Refining a nanobody against 5'-methylthioadenosine phosphorylase

The surface this nanobody covers is largely helical, with hydrophobic side chains lying among charged and polar ones. It belongs to 5'-methylthioadenosine phosphorylase from Alphaproteobacteria, and the sequence shown may be just one domain of the protein. Every structure here, and every rise or fall in binding, is computed rather than measured.

Target: MKRLIFALAATLTTGTAAADGFVMGAGRWTCEQVLTIAAQAEGSEFEQLAGWLMGFWSHATFQRETRFIDIVEDVGGRGIFDATMGECQRAPGDTQLYIVSRSMIENTK

Starting nanobody: QVQLVESGGGLVQAGGSLRLACIASGRTYTIYAMAWFRQAPGKEREFVAAINIVWGDTYYGESVKGRFTISRDNAKNTVYLQMNRLKPEDTAVYFCAARGYNENDDLGPEDFDFWGQGTQVTVSS

Folding the sequences together gives this model.
Amino acid sequence: MKRLIFALAATLTTGTAAADGFVMGAGRWTCEQVLTIAAQAEGSEFEQLAGWLMGFWSHATFQRETRFIDIVEDVGGRGIFDATMGECQRAPGDTQLYIVSRSMIENTK
Amino acid sequence: QVQLVESGGGLVQAGGSLRLACIASGRTYTIYAMAWFRQAPGKEREFVAAINIVWGDTYYGESVKGRFTISRDNAKNTVYLQMNRLKPEDTAVYFCAARGYNENDDLGPEDFDFWGQGTQVTVSS
């Protein structure tokens, strides 16, 4: 069985610095694209956007303190979606969604 | 920028119906909610109805609840106000308004960024 470690080693070389993160799916979309998709309010791209955001924030709750978890529970997926669109409206249109999302998570205390 | 154009106003007898439309153009992808307000002569602008165009939630002023229905067609960037069982008290200029995403869910006139020029509705007794 090829181990997950060997698959990750394809991104690392001996004697190099730490590996960077890798973003898949809607997180690579730009704020301009994300706002356009949100305005459709339906369809597979809208569902992919919402699912990506909920998944990304769900993962963050496993790495953060109880206060952060409580905030995410209180805000909910719909609230996170709406807040993210608000941040995208203020960001340059070519800013990628994951950048906005990481910043929001970092600033949530 | 967002432009809003209302249509469908007119003269109608009490008990009758009218359907207003508001077509949005420009940077419509920035719109989160749309609303109707009305203003009778000598009165302050009054909230009539609102719709969240992303999630579909609707809100109504007490004086129109059960008689008016707000709806959306996102493909056409259009919001409709179906006005049934009209009363002389419904006589006013009806304004379409739109707002973007923000942290406030209030529905006062100050919470809306874009406004149409208005359409007259006159209900005769």
């Amino acid at each position: 069985m090829k181990r997950l470690i060997f698959a990750l080693a394809a991104t690392l070389t001996t004697g190099t610095a730490a590996a960077d993160g890798f973003v898949m799916g809607a997180g690579r979309w730009t704020c301009e694209q994300v706002l356009t998709i949100a305005a459709q309010a339906e369809g597979s791209e809208f569902e992919q956007l919402a699912g990506w955001l909920m998944g990304f924030w769900s993962h963050a709750t496993f790495q953060r303190e109880t206060r952060f978890i409580d905030i995410v529970e209180d805000v909910g997926g719909r609230g996170i979606f709406d807040a993210t669109m608000g941040e995208c409206q203020r960001a340059p249109g070519d800013t990628q969604l994951y950048i906005v999302s990481r910043s929001m998570i970092e600033n949530t205390k | 920028q967002v432009q809003l154009v209302e249509s469908g106003g007119g003269l109608v007898q009490a008990g009758g119906s009218l359907r207003l439309a508001c077509i949005a153009s420009g940077r419509t992808y920035t719109i989160y909610a749309m609303a109707w307000f009305r203003q009778a002569p000598g009165k302050e602008r009054e909230f009539v109805a609102a719709i969240n165009i992303v999630w579909g939630d609707t809100y109504y002023g007490e004086s129109v609840k059960g008689r008016f229905t707000i709806s959306r067609d996102n493909a056409k960037n259009t919001v409709y106000l179906q006005m049934n069982r009209l009363k002389p008290e419904d006589t006013a200029v009806y304004f379409c308004a739109a707002r973007g995403y923000n942290e406030n869910d209030d529905l006062g006139p100050e919470d809306f960024d874009f406004w149409g020029q208005g359409t007259q509705v006159t209900v005769s007794s």

Numbering runs sequentially along each chain. Changes are always made in the binder, and each trial is built on and compared with the template, meaning the best design so far.

Trial 1. Q: In the binder's CDR1 loop, Y32 lies against the target's D82 and hydrogen-bonds to it, while V54 in CDR2 rests on the target's F46. What does Y32→W + V54→I do?

A: Computed binding goes down, and the variant has no reliable placement on the target. Both side chains grow and the tyrosine hydroxyl disappears, so crowding or a lost hydrogen bond could be responsible.

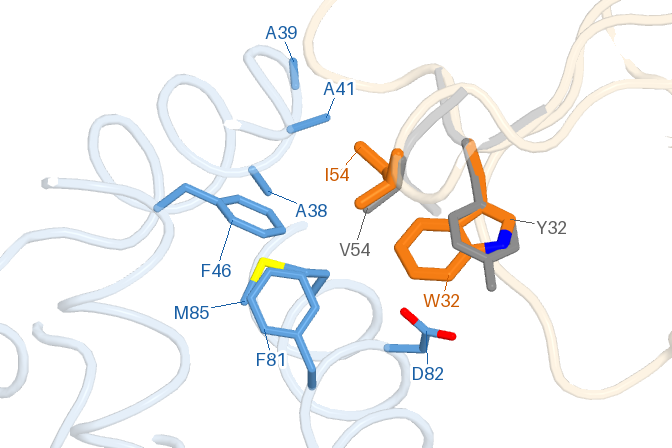
V54→I and Y32→W overlaid on the template's pose near target F46, F81 and D82, with old side chains gray, new ones orange and target residues blue. Here and below, any dashes link polar atoms that lie close in one sampled model; only those that persist from model to model count as bonds in the text.

Trial 2. Q: The binder's Y29, in CDR1, leans on the target's L35. How does Y29→T fare?

A: It is a poorer predicted binder, with no dependable pose. Threonine is short and partly polar, and probably cannot cover the leucine as a longer side chain can.

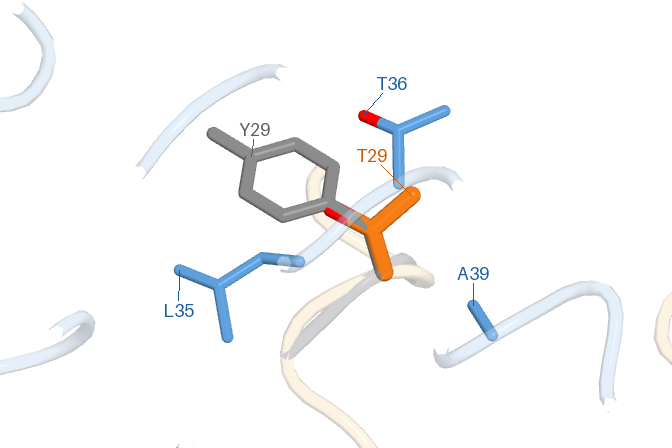
Y29→T overlaid on the template's pose, with target L35, T36 and A39.

Trial 3. Q: Binder Y29 touches target L35. Y101, in CDR3, spreads over target L35, M85, G86 and Q89, and also forms a backbone hydrogen bond with Q89. What follows from Y29→F + Y101→L?

A: The pair is predicted to bind worse, and its position on the target is uncertain. Phenylalanine keeps a ring at 29, whereas leucine gives up the broad, flat face at 101. That makes the leucine the likelier cause, though neither change is tested alone.

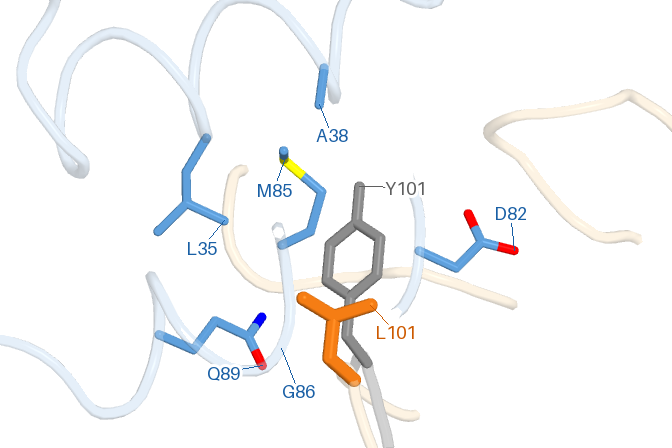
Y101→L overlaid on the template's pose, with target L35, M85, G86 and Q89.

Trial 4. Q: Binder Y32 hydrogen-bonds to target D82, and D57 in CDR2 forms a salt bridge with target R78. What is the effect of Y32→W + D57→E?

A: The result is a predicted loss, with no trustworthy model of the complex. Glutamate keeps the negative charge but adds length. Tryptophan at 32 has now appeared in both this setback and trial 1, which casts suspicion on it without isolating it.

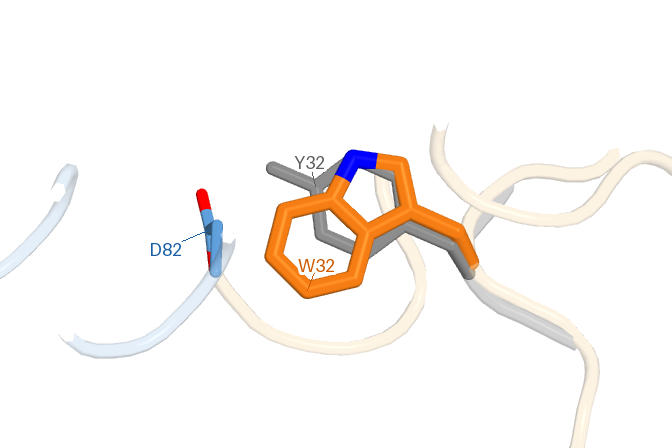
Y32→W overlaid on the template's pose beside target D82.

Trial 5. Q: Binder Y32 offers the target's D82 both a ring and a hydrogen bond. What happens with Y32→N alone?

A: This change is predicted to diminish binding and leaves the pose unresolved. Asparagine can donate a hydrogen bond, but it is much shorter and has no ring. The position seems to need tyrosine's reach or shape, beyond mere polarity.

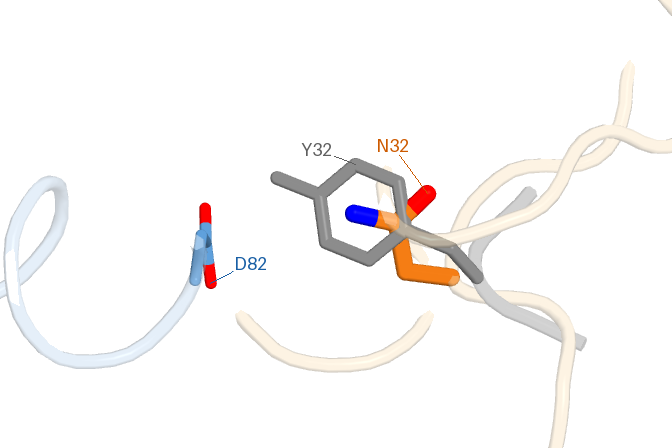
Y32→N beside target D82.

Trial 6. Q: In CDR1, binder T30 has a backbone hydrogen bond with target Q89. In CDR2, W55 nestles against target F46, R78, F81 and D82, and hydrogen-bonds to D82. Where does T30→H + W55→E lead?

A: Computed binding falls, and no convincing pose emerges. Glutamate removes a large ring from between the phenylalanines and would put negative charge near D82. That is a plausible cause, although the histidine may contribute.

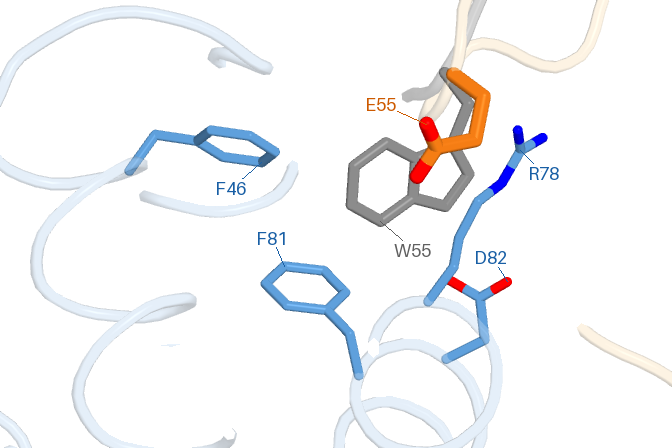
W55→E overlaid on the template's pose, with target F46, R78, F81 and D82.

Trial 7. Q: Binder T30 and Y101 both have backbone hydrogen bonds with target Q89, and Y101 also covers L35, M85 and G86. How does T30→H + Y101→W compare?

A: It is predicted to bind worse, without a settled placement. Tryptophan is aromatic, but it may be too wide for the space over G86. Histidine could also crowd Q89, and the two effects cannot be separated.

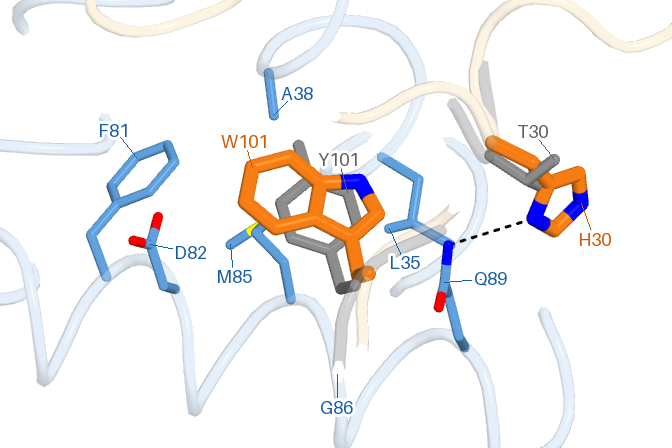
Y101→W and T30→H, with target L35, M85, G86 and Q89.

Trial 8. Q: Binder Y32 and W55 both hydrogen-bond to target D82, and W55 also meets F46, R78 and F81. What comes of Y32→N + W55→E?

A: The variant is a poorer predicted binder, and how it would sit is unclear. Both rings around D82 are gone. Since Y32→N is unfavorable by itself, this says little more about the glutamate.

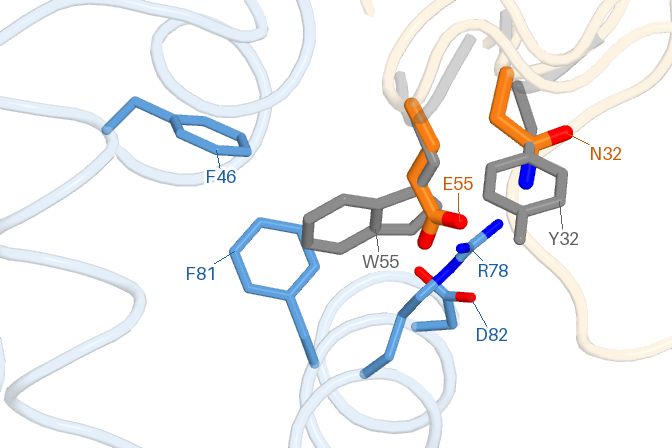
W55→E and Y32→N overlaid on the template's pose, with target F46, R78, F81 and D82.

Trial 9. Q: The binder's N52, in CDR2, makes no consistent contact with the target. What does N52→T do?

A: It brings a predicted gain and becomes the template. T52 also stays off the target, while binder Y32 loses its hydrogen bond to D82 and Y101 no longer rests on L35. The contacts do not explain the gain. Threonine may help shape the loop that carries V54, W55 and D57.

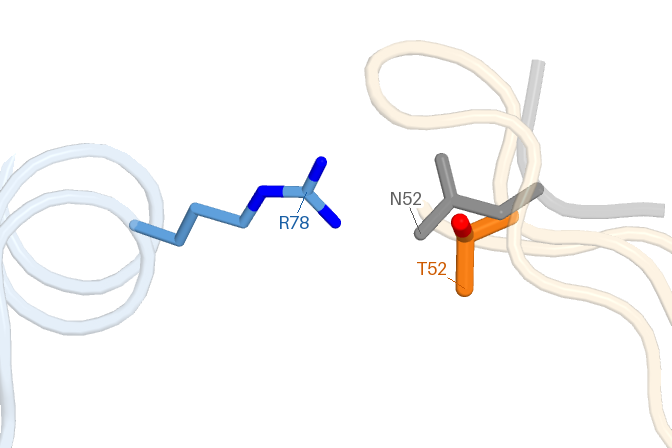
N52→T, with target R78.

Trial 10. Q: Binder T30 now lies against target Q89 as well as having its backbone hydrogen bond, and M34, also in CDR1, has no regular target contact. How does T30→N + M34→V turn out?

A: Computed binding goes up, and both changes are kept. N30 still touches Q89, though without the backbone hydrogen bond, and V34 remains away from the target. With no new contact to explain it, the benefit may lie in how CDR1 is supported. Neither change can claim it alone.

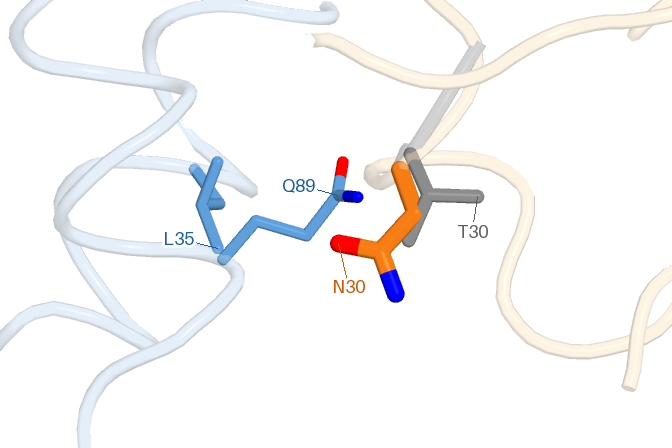
T30→N, with target L35 and Q89.

Trial 11. Q: In this template, binder Y101 covers target D82, M85 and G86 and retains its backbone hydrogen bond with Q89. What is the result of Y101→E?

A: A large predicted loss follows, and no credible pose remains. Glycine has no side chain, so G86 leaves a flat stretch of helix that a ring can lie on. Glutamate probably covers it poorly, and its charge may be repelled by D82.

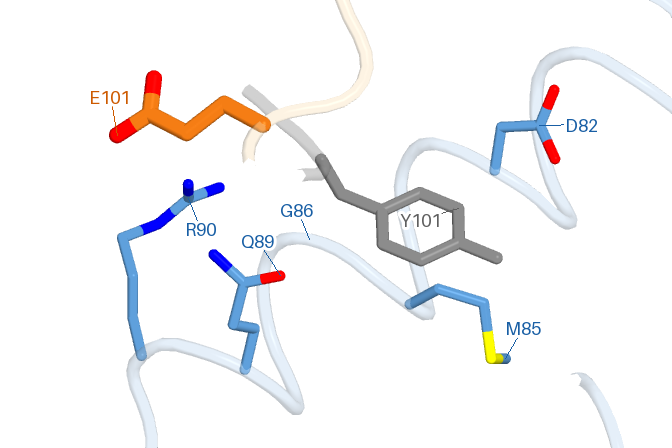
Y101→E overlaid on the template's pose, with target D82, M85, G86 and Q89.

Trial 12. Q: Binder V54 sits against target A38 and F46, and Y101 against D82, M85 and G86. What about V54→P + Y101→M?

A: This pair is predicted to bind much worse and cannot be placed with confidence. Methionine is hydrophobic but lacks a rigid, flat face, and proline may distort CDR2. Either could account for the drop.

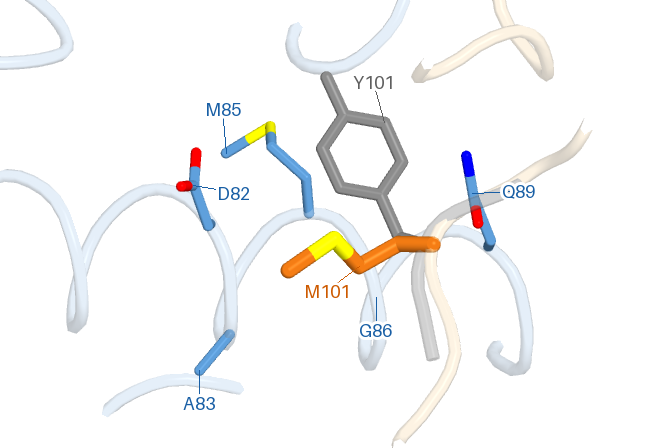
Y101→M, with target D82, M85, G86 and Q89.

Trial 13. Q: Binder Y32 now only grazes target D82, while Y101 still lies across D82, M85 and G86. How does Y32→T + Y101→N perform?

A: Computed binding goes down sharply, leaving the pose in doubt. Both rings give way to small polar groups. Y101 has the broader contact, so its removal probably matters more, though trial 5 suggests that shrinking Y32 carries its own cost.

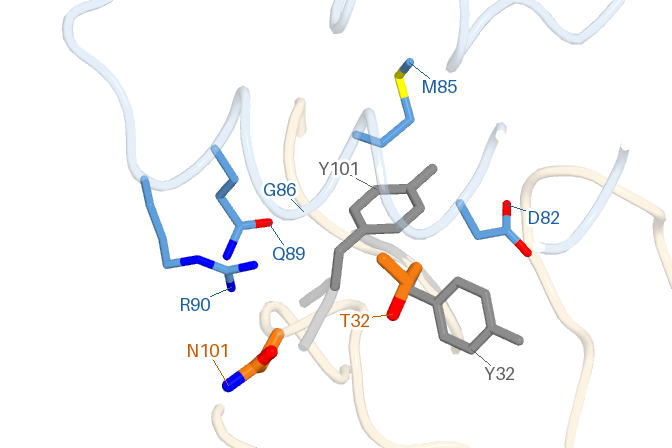
Y101→N and Y32→T overlaid on the template's pose, with target D82, M85, G86 and Q89.

Trial 14. Q: Binder Y29 rests on target L35, and A33, also in CDR1, has no lasting contact with the target. What does Y29→M + A33→I bring?

A: The pair is predicted to boost binding and is carried forward. M29 keeps the contact with L35, I33 stays clear of the target, and binder R27 gains a salt bridge with the target's E32. A long, flexible, nonpolar side chain apparently serves at 29, so a ring is not required. Either change could have shifted the loop to bring R27 into range.

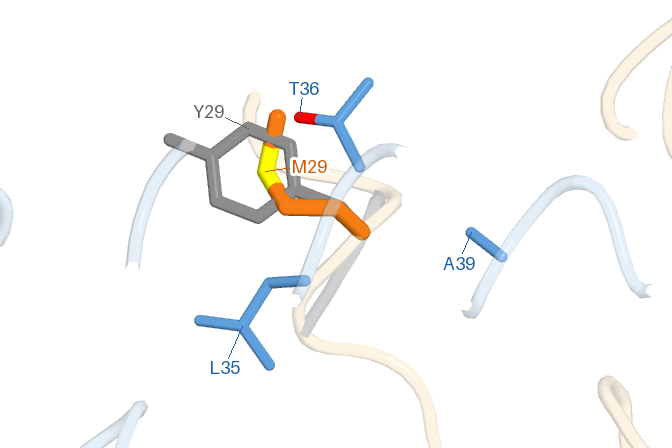
Y29→M, with target L35, T36 and A39.

Trial 15. Q: Binder N30 touches target Q89, and Y101 spans D82, M85, G86 and Q89, with its backbone hydrogen bond to Q89. What happens with N30→K + Y101→N?

A: It is a far poorer predicted binder, with no reliable pose. As in trial 13, asparagine at 101 is likely too small to cover the helix. The lysine's own effect cannot be read from this pair.

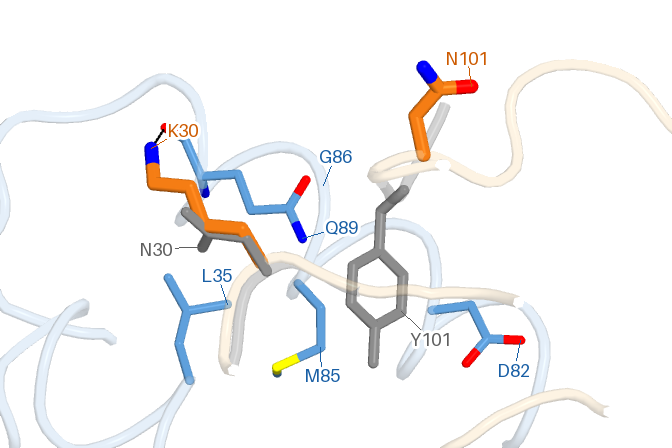
Y101→N and N30→K, with target L35, D82, M85, G86 and Q89.

Trial 16. Q: Neither N102 nor D106, in the binder's CDR3, is in regular contact with the target. What is the effect of N102→G + D106→G?

A: The variant is a better predicted binder and takes over as the template. Neither glycine makes a steady contact, so any explanation is indirect. Glycine permits backbone angles that may help the loop seat Y101, and removing an aspartate could ease repulsion from the target's acidic residues.

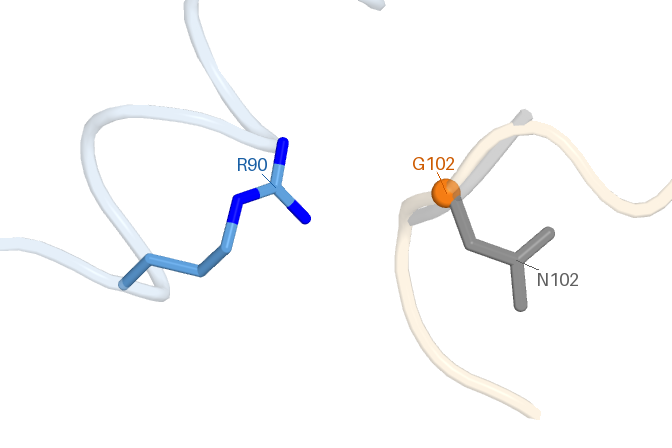
N102→G, with target R90.

Trial 17. Q: Binder D57 forms a salt bridge with target R78, and G102 makes no steady contact. How does D57→E + G102→N fare?

A: It is predicted to bind worse, so the template stands. E57 preserves the salt bridge, N102 brushes target R90, and binder Y32 settles against D82. Added contacts evidently do not guarantee a gain. Restoring asparagine may undo part of the previous trial's benefit, or the longer glutamate may fit less well.

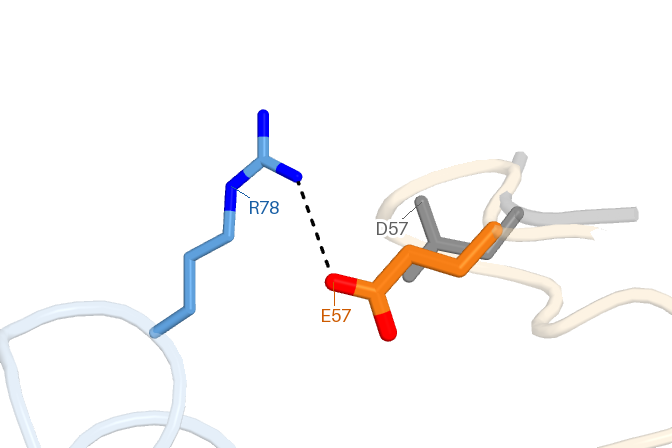
D57→E, with target R78.

The best design overall is the one from trial 16, carrying Y29→M + T30→N + A33→I + M34→V + N52→T + N102→G + D106→G. It is predicted to bind far better than the starting nanobody, and its interface is modelled with confidence.

Final nanobody: QVQLVESGGGLVQAGGSLRLACIASGRTMNIYIVAWFRQAPGKEREFVAAITIVWGDTYYGESVKGRFTISRDNAKNTVYLQMNRLKPEDTAVYFCAARGYGENDGLGPEDFDFWGQGTQVTVSS

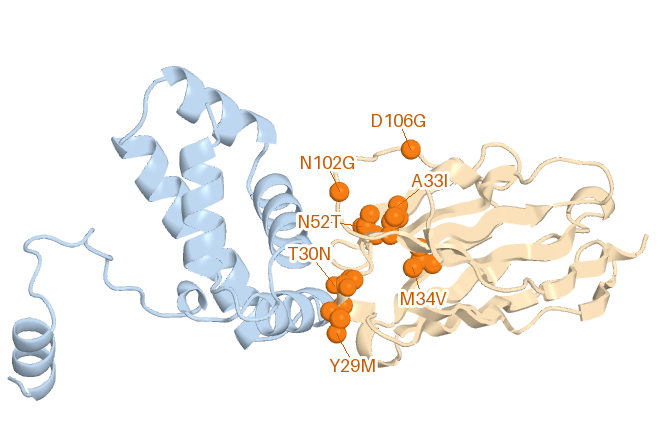
The whole final complex, with the target pale blue, the binder pale orange and side chains that differ from the start as orange spheres.

What does this target want from a binder? The predictions favor two aromatic anchors. Binder Y101 lies over target D82, M85, G86 and Q89, with a backbone hydrogen bond to Q89. Binder W55 fits against target F46, R78 and F81 and hydrogen-bonds to D82. Every variant that replaces either one loses predicted binding, though only Y101→E is tested alone.

Around these anchors, the models favor a long nonpolar side chain at 29 for target L35, a compact hydrophobic one at 54 for A38 and F46, and asparagine at 30 against Q89. Opposite charges pair at the edges, binder D57 with target R78 and binder R27 with target E32. The framework's N74 adds a hydrogen bond to the backbone of target A39. Behind the interface, the favored design has I33, V34, T52, G102 and G106, of which only T52 is tested separately.

The predictions argue against acidic replacements for the rings near target D82, against a short side chain at 29, and against exchanging the binder's Y32, even though its direct contact fades.